Mutating a minibinder against MraZ

The target is the transcriptional regulator MraZ from Verrucomicrobiota.

Target sequence: MSAALDQPDTVFTGRFRHGIDGSRRVMVPSKWRPKSGKSELTILPWPIGQQQYLLVLPPARWNILLERLNEMSLSDEEAAVVERVIGGSSAHLKLDKVGRLCLPEELTKIAGIKQEAVLVGRLNKFEIWSPDRFEDVNRGSEAVAAAAIKNLNL

Starting minibinder: SEKLTLKELEEKMAVLRAKLGPHFEEQERRTEAIVKKIHKAIADGESKEVVEAVKEEERALFRQYKPGGDAHFAEWDNLEARAKQAKRELQ

Computed backbone of the complex, before any changes:
């Protein structure tokens, strides 16, 4: 009942840089914040086994991930492994009263996030990067992105 | 010095919160404009030196706004801690 709707989904656009304080809190851009402030965000390291960043999913995106996991043709053993990896590395977070997320210590270590973070919109979700890792990855992908966007015929 | 009541602390927090929004919204607006410049420079095939110069504008903007953001959040955290203590003393 009703869960299907709420306000229109946020479209996460833009790239922002913010400091990380001594309690591992980072400000989320004001236009990305849920209007009610009640929504939980799910955060997990991504991609697995590579130079990772923190992927941040609004509830709608997290639910789609769960549905996709349930629809995979996996043996019971394979499903248990995937579920432990995804479930064991995920945390649910809420913004504080002034729009900050408190990042779990383990996740900041995995992502190499120390005193600053780059927050990048990905339309239906967003990412939190260490600045150094973002520069390394972004430098290599700018030309590829330009070519891909040209194919959209905008 | 004076011990503020819970009501006075909450009033100060409301005033500070009203300043926080516009402060960071302006930073975000300026950041978005610079990022658009970066993307346009790349799409137009500008030299690496031109693209890097615009990227440095983004880093400079962060440096301009960071001290104010740090100060606002430090003040907020102080007020919030004092308000929590005042609440405990009322119980």

Every structure here, and every judgment of whether a mutation strengthens, weakens or preserves binding, is computed rather than measured.

The first candidate puts F62W into the starting design, our initial baseline (the best design so far). Binder F62, on helix 2, rests against target R17, H18 and E116. Predicted affinity after F62W is reduced. The tryptophan keeps only target R17, which suggests that its larger ring fits this spot less well.

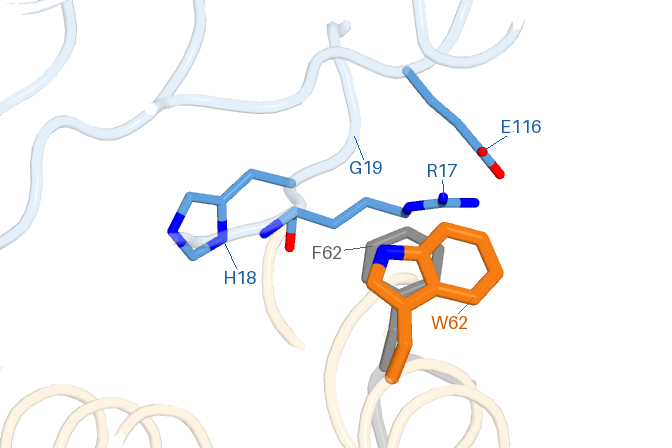
F62W beside target R17, H18, G19 and E116, with the old side chain gray, the new one orange and target residues blue. Dashes in these pictures mark polar contacts in a single prediction; only those that persist from model to model count as bonds in the text.

Next comes F24L+E58W. Binder F24, on helix 1, lies against target M27, while E58, on helix 2, forms a salt bridge with target R15. The computed call is much weaker binding than the baseline. The binder cannot be placed reliably, so its new contacts are unknown and neither mutation can be singled out.

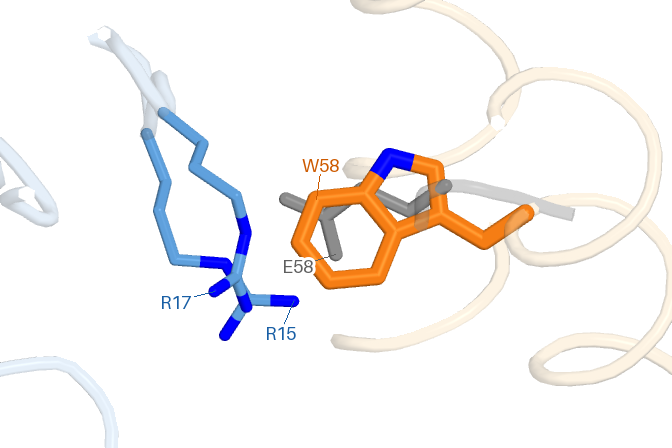
E58W near target R15 and R17, with the candidate overlaid on the baseline pose.

E25Y replaces a helix 1 glutamate that only grazes target S30. Per the model, it probably impairs recognition severely. The tyrosine finds no lasting partner, and binder I42 loses touch with target E142. These small changes do not readily explain so large a drop.

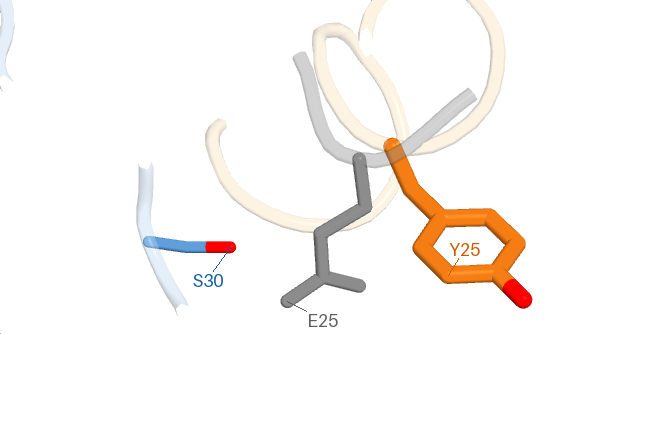
E25Y beside target S30.

F24E+K55A changes the ring that meets target M27 and a helix 2 lysine that pairs with target E142. What the pair does is sharply reduce predicted binding. No trustworthy pose emerges. Placing a charge against methionine and deleting a salt bridge could each be costly.

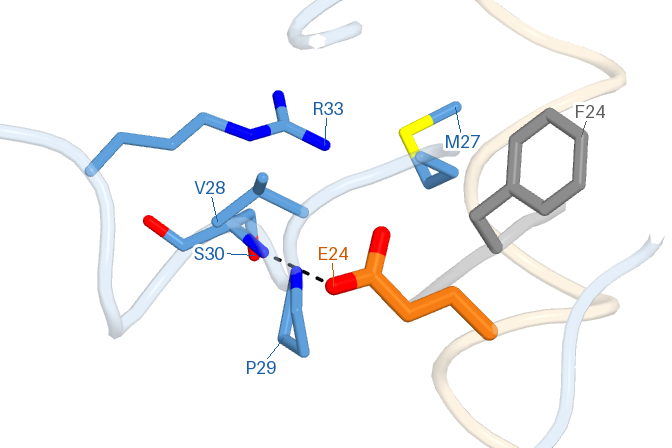
F24E with target M27, V28, P29, S30 and R33.

E28D+D77E keeps the charges but alters their reach. Binder E28, on helix 1, nestles against target F16, P29 and S30 and hydrogen-bonds to the serine's side chain and backbone. Binder D77, on helix 2, forms salt bridges with target R25 and R100, close to the like-charged D21. Against the baseline, the pair likely loses heavily on modelled binding. The shorter D28 keeps target F16 but bonds to H18 in place of S30, while E77 stays near target D21 and R25 and loses R100. New hydrogen bonds from binder E25 and Q27 apparently cannot compensate.

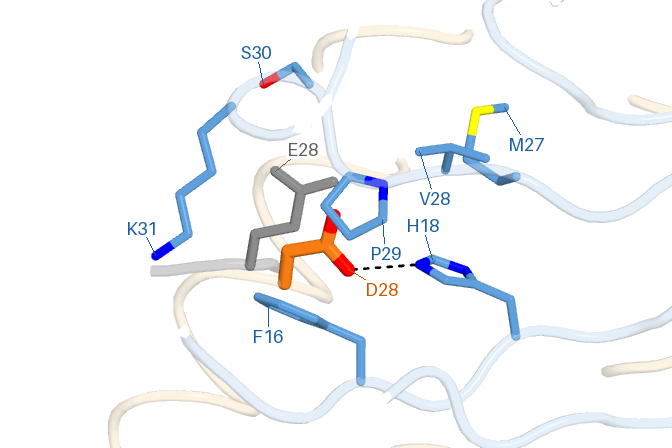
E28D among target F16, H18, P29 and S30.

E28T+R59D changes the same S30-bonded glutamate, along with a helix 2 arginine that skims target R17 and E135. What happens to predicted binding is that it goes down. D59 gains a salt bridge with target R17, but T28 retains only target F16. Threonine, like aspartate, is probably too short to reach the serine.

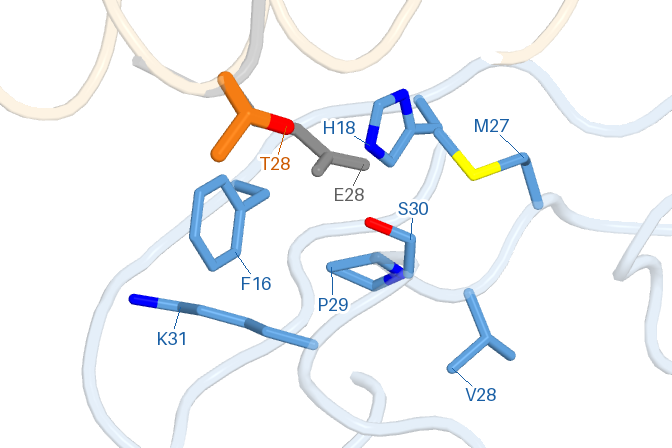
E28T among target F16, H18, P29 and S30.

Q27T+V35W alters helix 1, where Q27 brushes target R17 and H18 and V35 leans on target R15. Predicted affinity afterwards is greatly reduced. T27 has no stable contact, W35 reaches target R15 and F134, and the pose shifts. Binder E58 switches from target R15 to R17, and binder I42 leaves target E142. The bulky tryptophan may push the binder out of position, though its effect is not isolated.

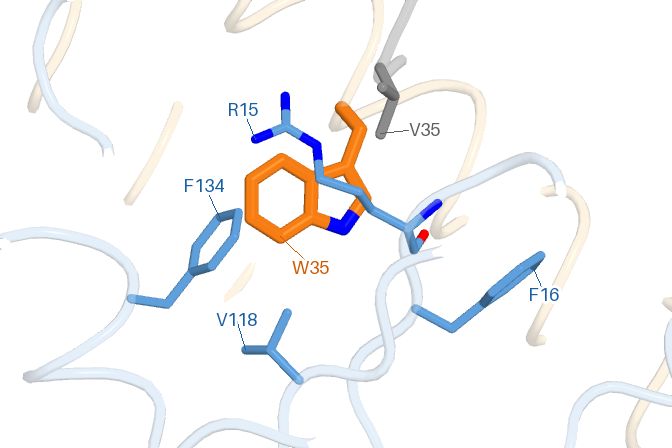
V35W with target R15, F16, V118 and F134.

Q27L changes only the glutamine at the edge of target R17 and H18. The computed call is weakened binding. Leucine touches the same residues just as lightly, and binder H39 now meets target E142. The contacts offer no clear reason for the loss.

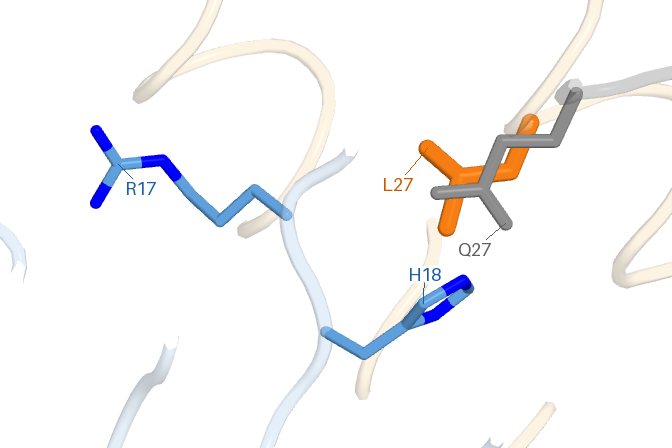
Q27L beside target R17 and H18.

E58Y replaces the glutamate paired with target R15. Per the model, recognition probably suffers greatly. The tyrosine lies along target R17 and hydrogen-bonds to its backbone, while binder E32 loses target F16. As with the earlier tryptophan, a neutral ring seems a poor substitute for an acid beside these arginines.

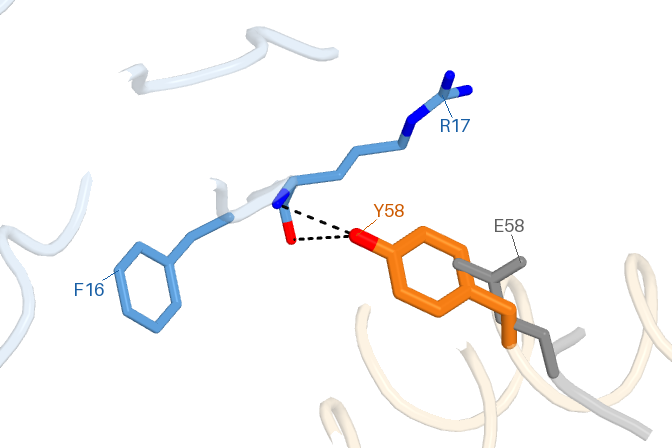
E58Y near target F16 and R17, with the baseline binder overlaid on the new pose.

G21K+V35H changes a helix 1 glycine with no regular partner and the valine against target R15. What this does is reduce expected binding. K21 finds no partner either, and H35 still meets target R15. A compact aliphatic side chain may suit position 35 better, but the contacts leave the cause open.

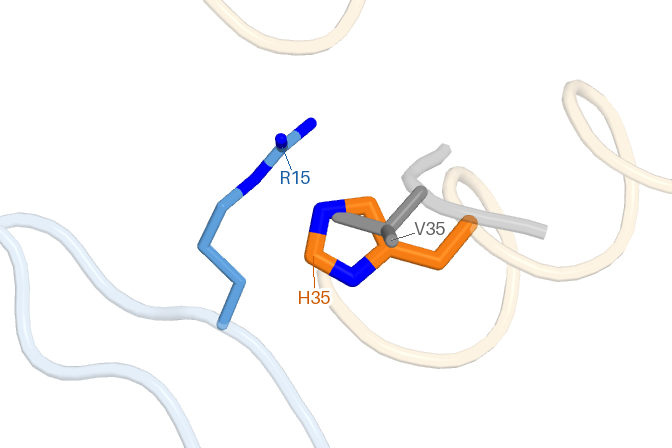
V35H beside target R15.

A43L enlarges a helix 1 alanine that makes no sustained contact. Against the baseline, it likely wins on predicted binding. Leucine reaches target A146, probably adding hydrophobic contact across a gap that alanine cannot span. Binder K55 also settles against target E135, and binder E58 forms a salt bridge with target R17. A43L is carried forward into the new baseline.

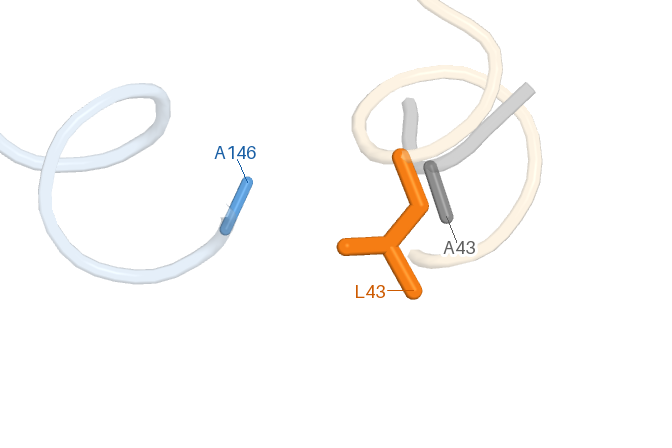
A43L beside target A146.

I42V+F73L trims binder I42, which touches target E142, and F73, which sits on helix 2 against target M27, V98 and R100. Modelled binding goes up. V42 keeps target E142, and L73 keeps target M27 and R100 while releasing V98. Target H18 gains a contact with binder F24 and a hydrogen bond with binder E28. The smaller side chains may let the helices seat better, though neither can take the credit alone. Both join the baseline.

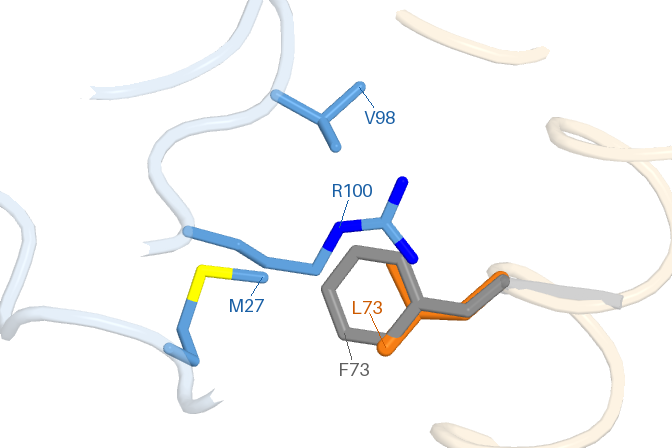
F73L with target M27, V98 and R100.

L20F+T31I enlarges helix 1 residues that touch target V98 and F16, respectively. Predicted affinity after these mutations is far lower. Both keep their partners, but binder F24 loses target H18, E28 loses its hydrogen bond to that histidine, and binder E32 leaves target F16. The added bulk plausibly disturbs the fit of its neighbours.

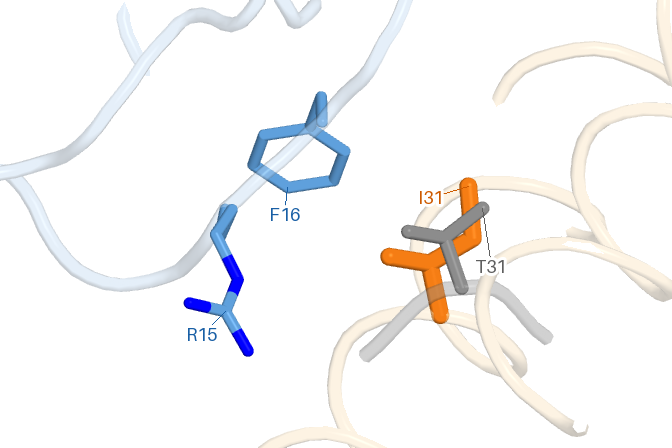
T31I beside target R15 and F16.

L20A+E58Q shortens the leucine on target V98 and neutralizes the glutamate now paired with target R17. The computed call is much weaker binding. A20 makes no persistent contact, Q58 merely grazes target R15, and the recently gained links to target H18 and E135 are disrupted. Lost hydrophobic contact and lost charge pairing may both contribute.

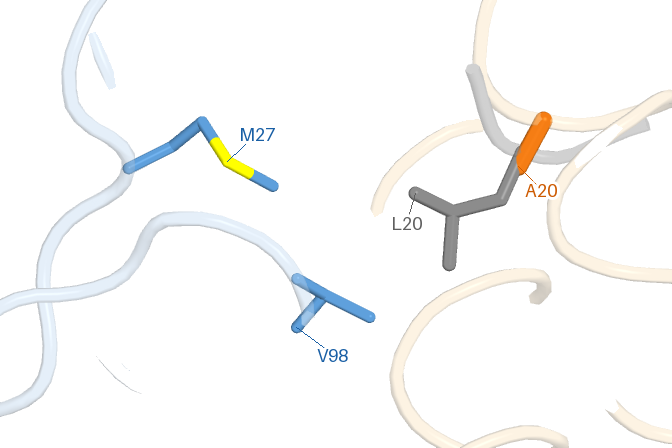
L20A near target M27 and V98.

E28Q turns the acid that hydrogen-bonds to target H18 and S30 into an amide of similar size. Per the model, it probably damages recognition badly. Glutamine still fits against target F16 and P29, but the hydrogen bonds vanish, and binder V35 slips off target R15. Together with the aspartate and threonine candidates, this suggests that position 28 needs both glutamate's length and its carboxylate.

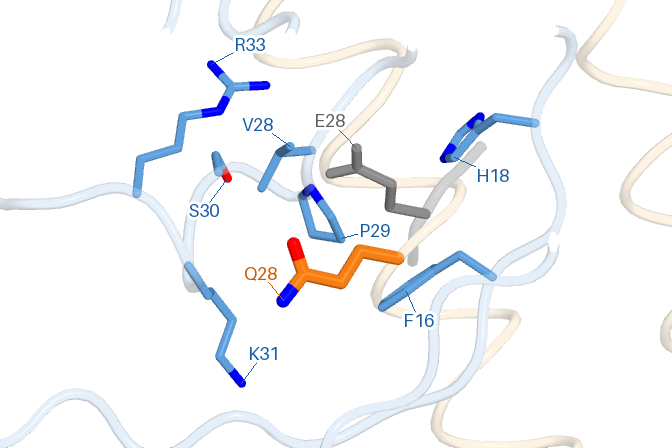
E28Q among target F16, H18, P29 and S30.

L73Y puts a ring back where leucine meets target M27 and R100. What it does is lower predicted binding. Tyrosine keeps those partners, adds target V98 and hydrogen-bonds to its backbone. Yet the F24 contact and E28 hydrogen bond from the binder to target H18 disappear, and binder E58 returns to target R15. Those H18 links are also absent with phenylalanine here, so a ring may gain locally at the expense of the wider fit.

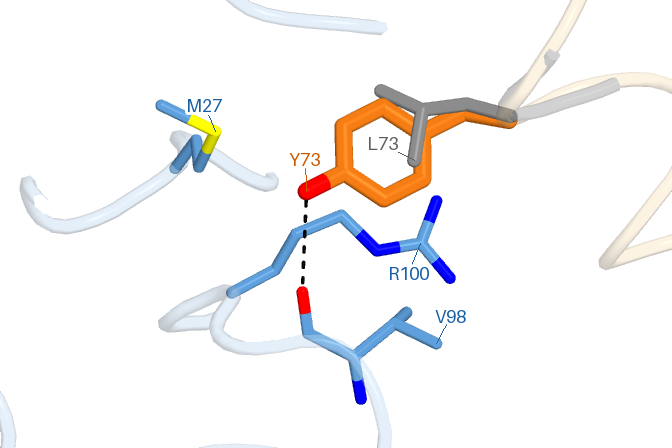
L73Y with target M27, V98 and R100.

E25V+L43Y changes the glutamate bordering target S30 and the leucine on target A146. Against the baseline, it likely ties on computed binding, and it is not kept. V25 remains marginal, Y43 meets target I149, and binder Q27 bonds to the backbone of target R17. Position 43 may simply trade one hydrophobic contact for another.

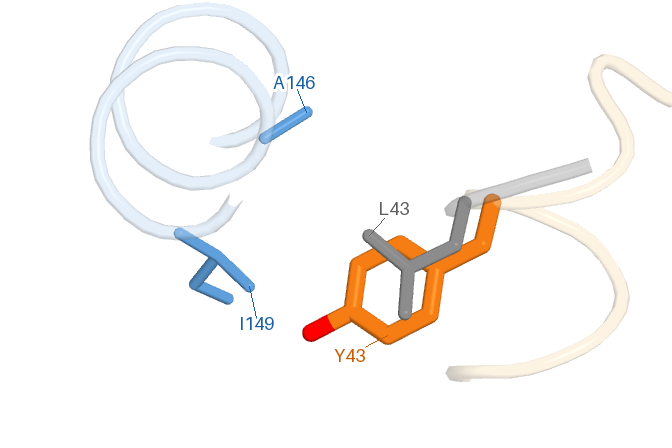
L43Y near target A146 and I149.

E25A+V35L changes that same peripheral glutamate and the valine on target R15. Predicted binding goes down steeply. A25 has no enduring contact, and L35 moves to target G14. Binder E58 regains target R15, but binder E28 loses its bond to target H18, and binder E32 and L43 leave target F16 and A146. Every larger residue tried at position 35 accompanies a loss, which hints at limited room, although each comes with a second mutation.

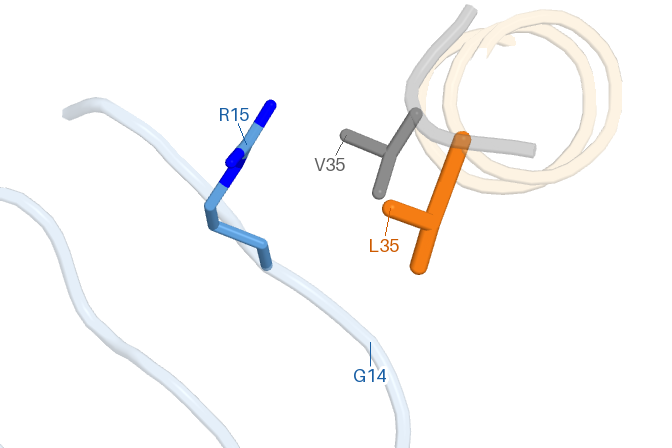
V35L beside target G14 and R15.

The best design overall is I42V+A43L+F73L. It is predicted to bind far better than the start, and its interface is modelled with confidence.

Final sequence: SEKLTLKELEEKMAVLRAKLGPHFEEQERRTEAIVKKIHKAVLDGESKEVVEAVKEEERALFRQYKPGGDAHLAEWDNLEARAKQAKRELQ

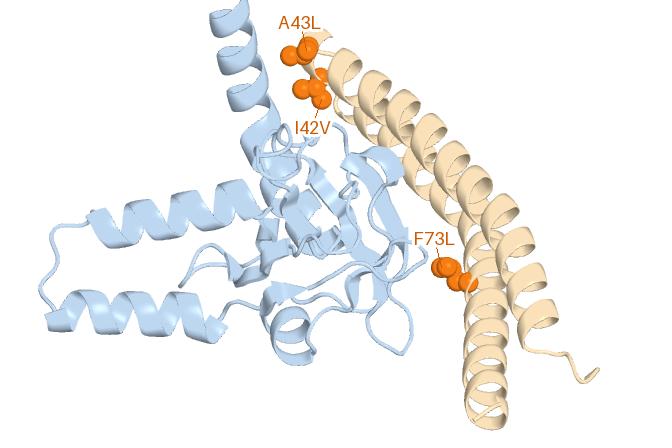
The final complex, with MraZ pale blue, the binder pale orange and the side chains of I42V, A43L and F73L as orange spheres.

On binder helix 1, the predictions favor glutamate at 28, hydrogen-bonded to target H18 and S30. Around it they favor closely fitted side chains: leucine at 20 for target V98, phenylalanine at 24 for target H18 and M27, threonine at 31 for target F16, and valine at 35 for target R15. Valine suffices at 42, while 43 benefits from a hydrophobic side chain long enough to reach the target helix around A146.

On helix 2, they favor phenylalanine over tryptophan at 62 and leucine over tyrosine at 73. They also favor complementary charges: binder K55 for target E135 and E142, binder E58 for target R17, and binder D77 for target R25 and R100. Several of these preferences rest on paired mutations and are correspondingly less certain. The predictions argue against shortening or neutralizing E28, removing the acid at 58, and adding bulk where the binder already fits against MraZ.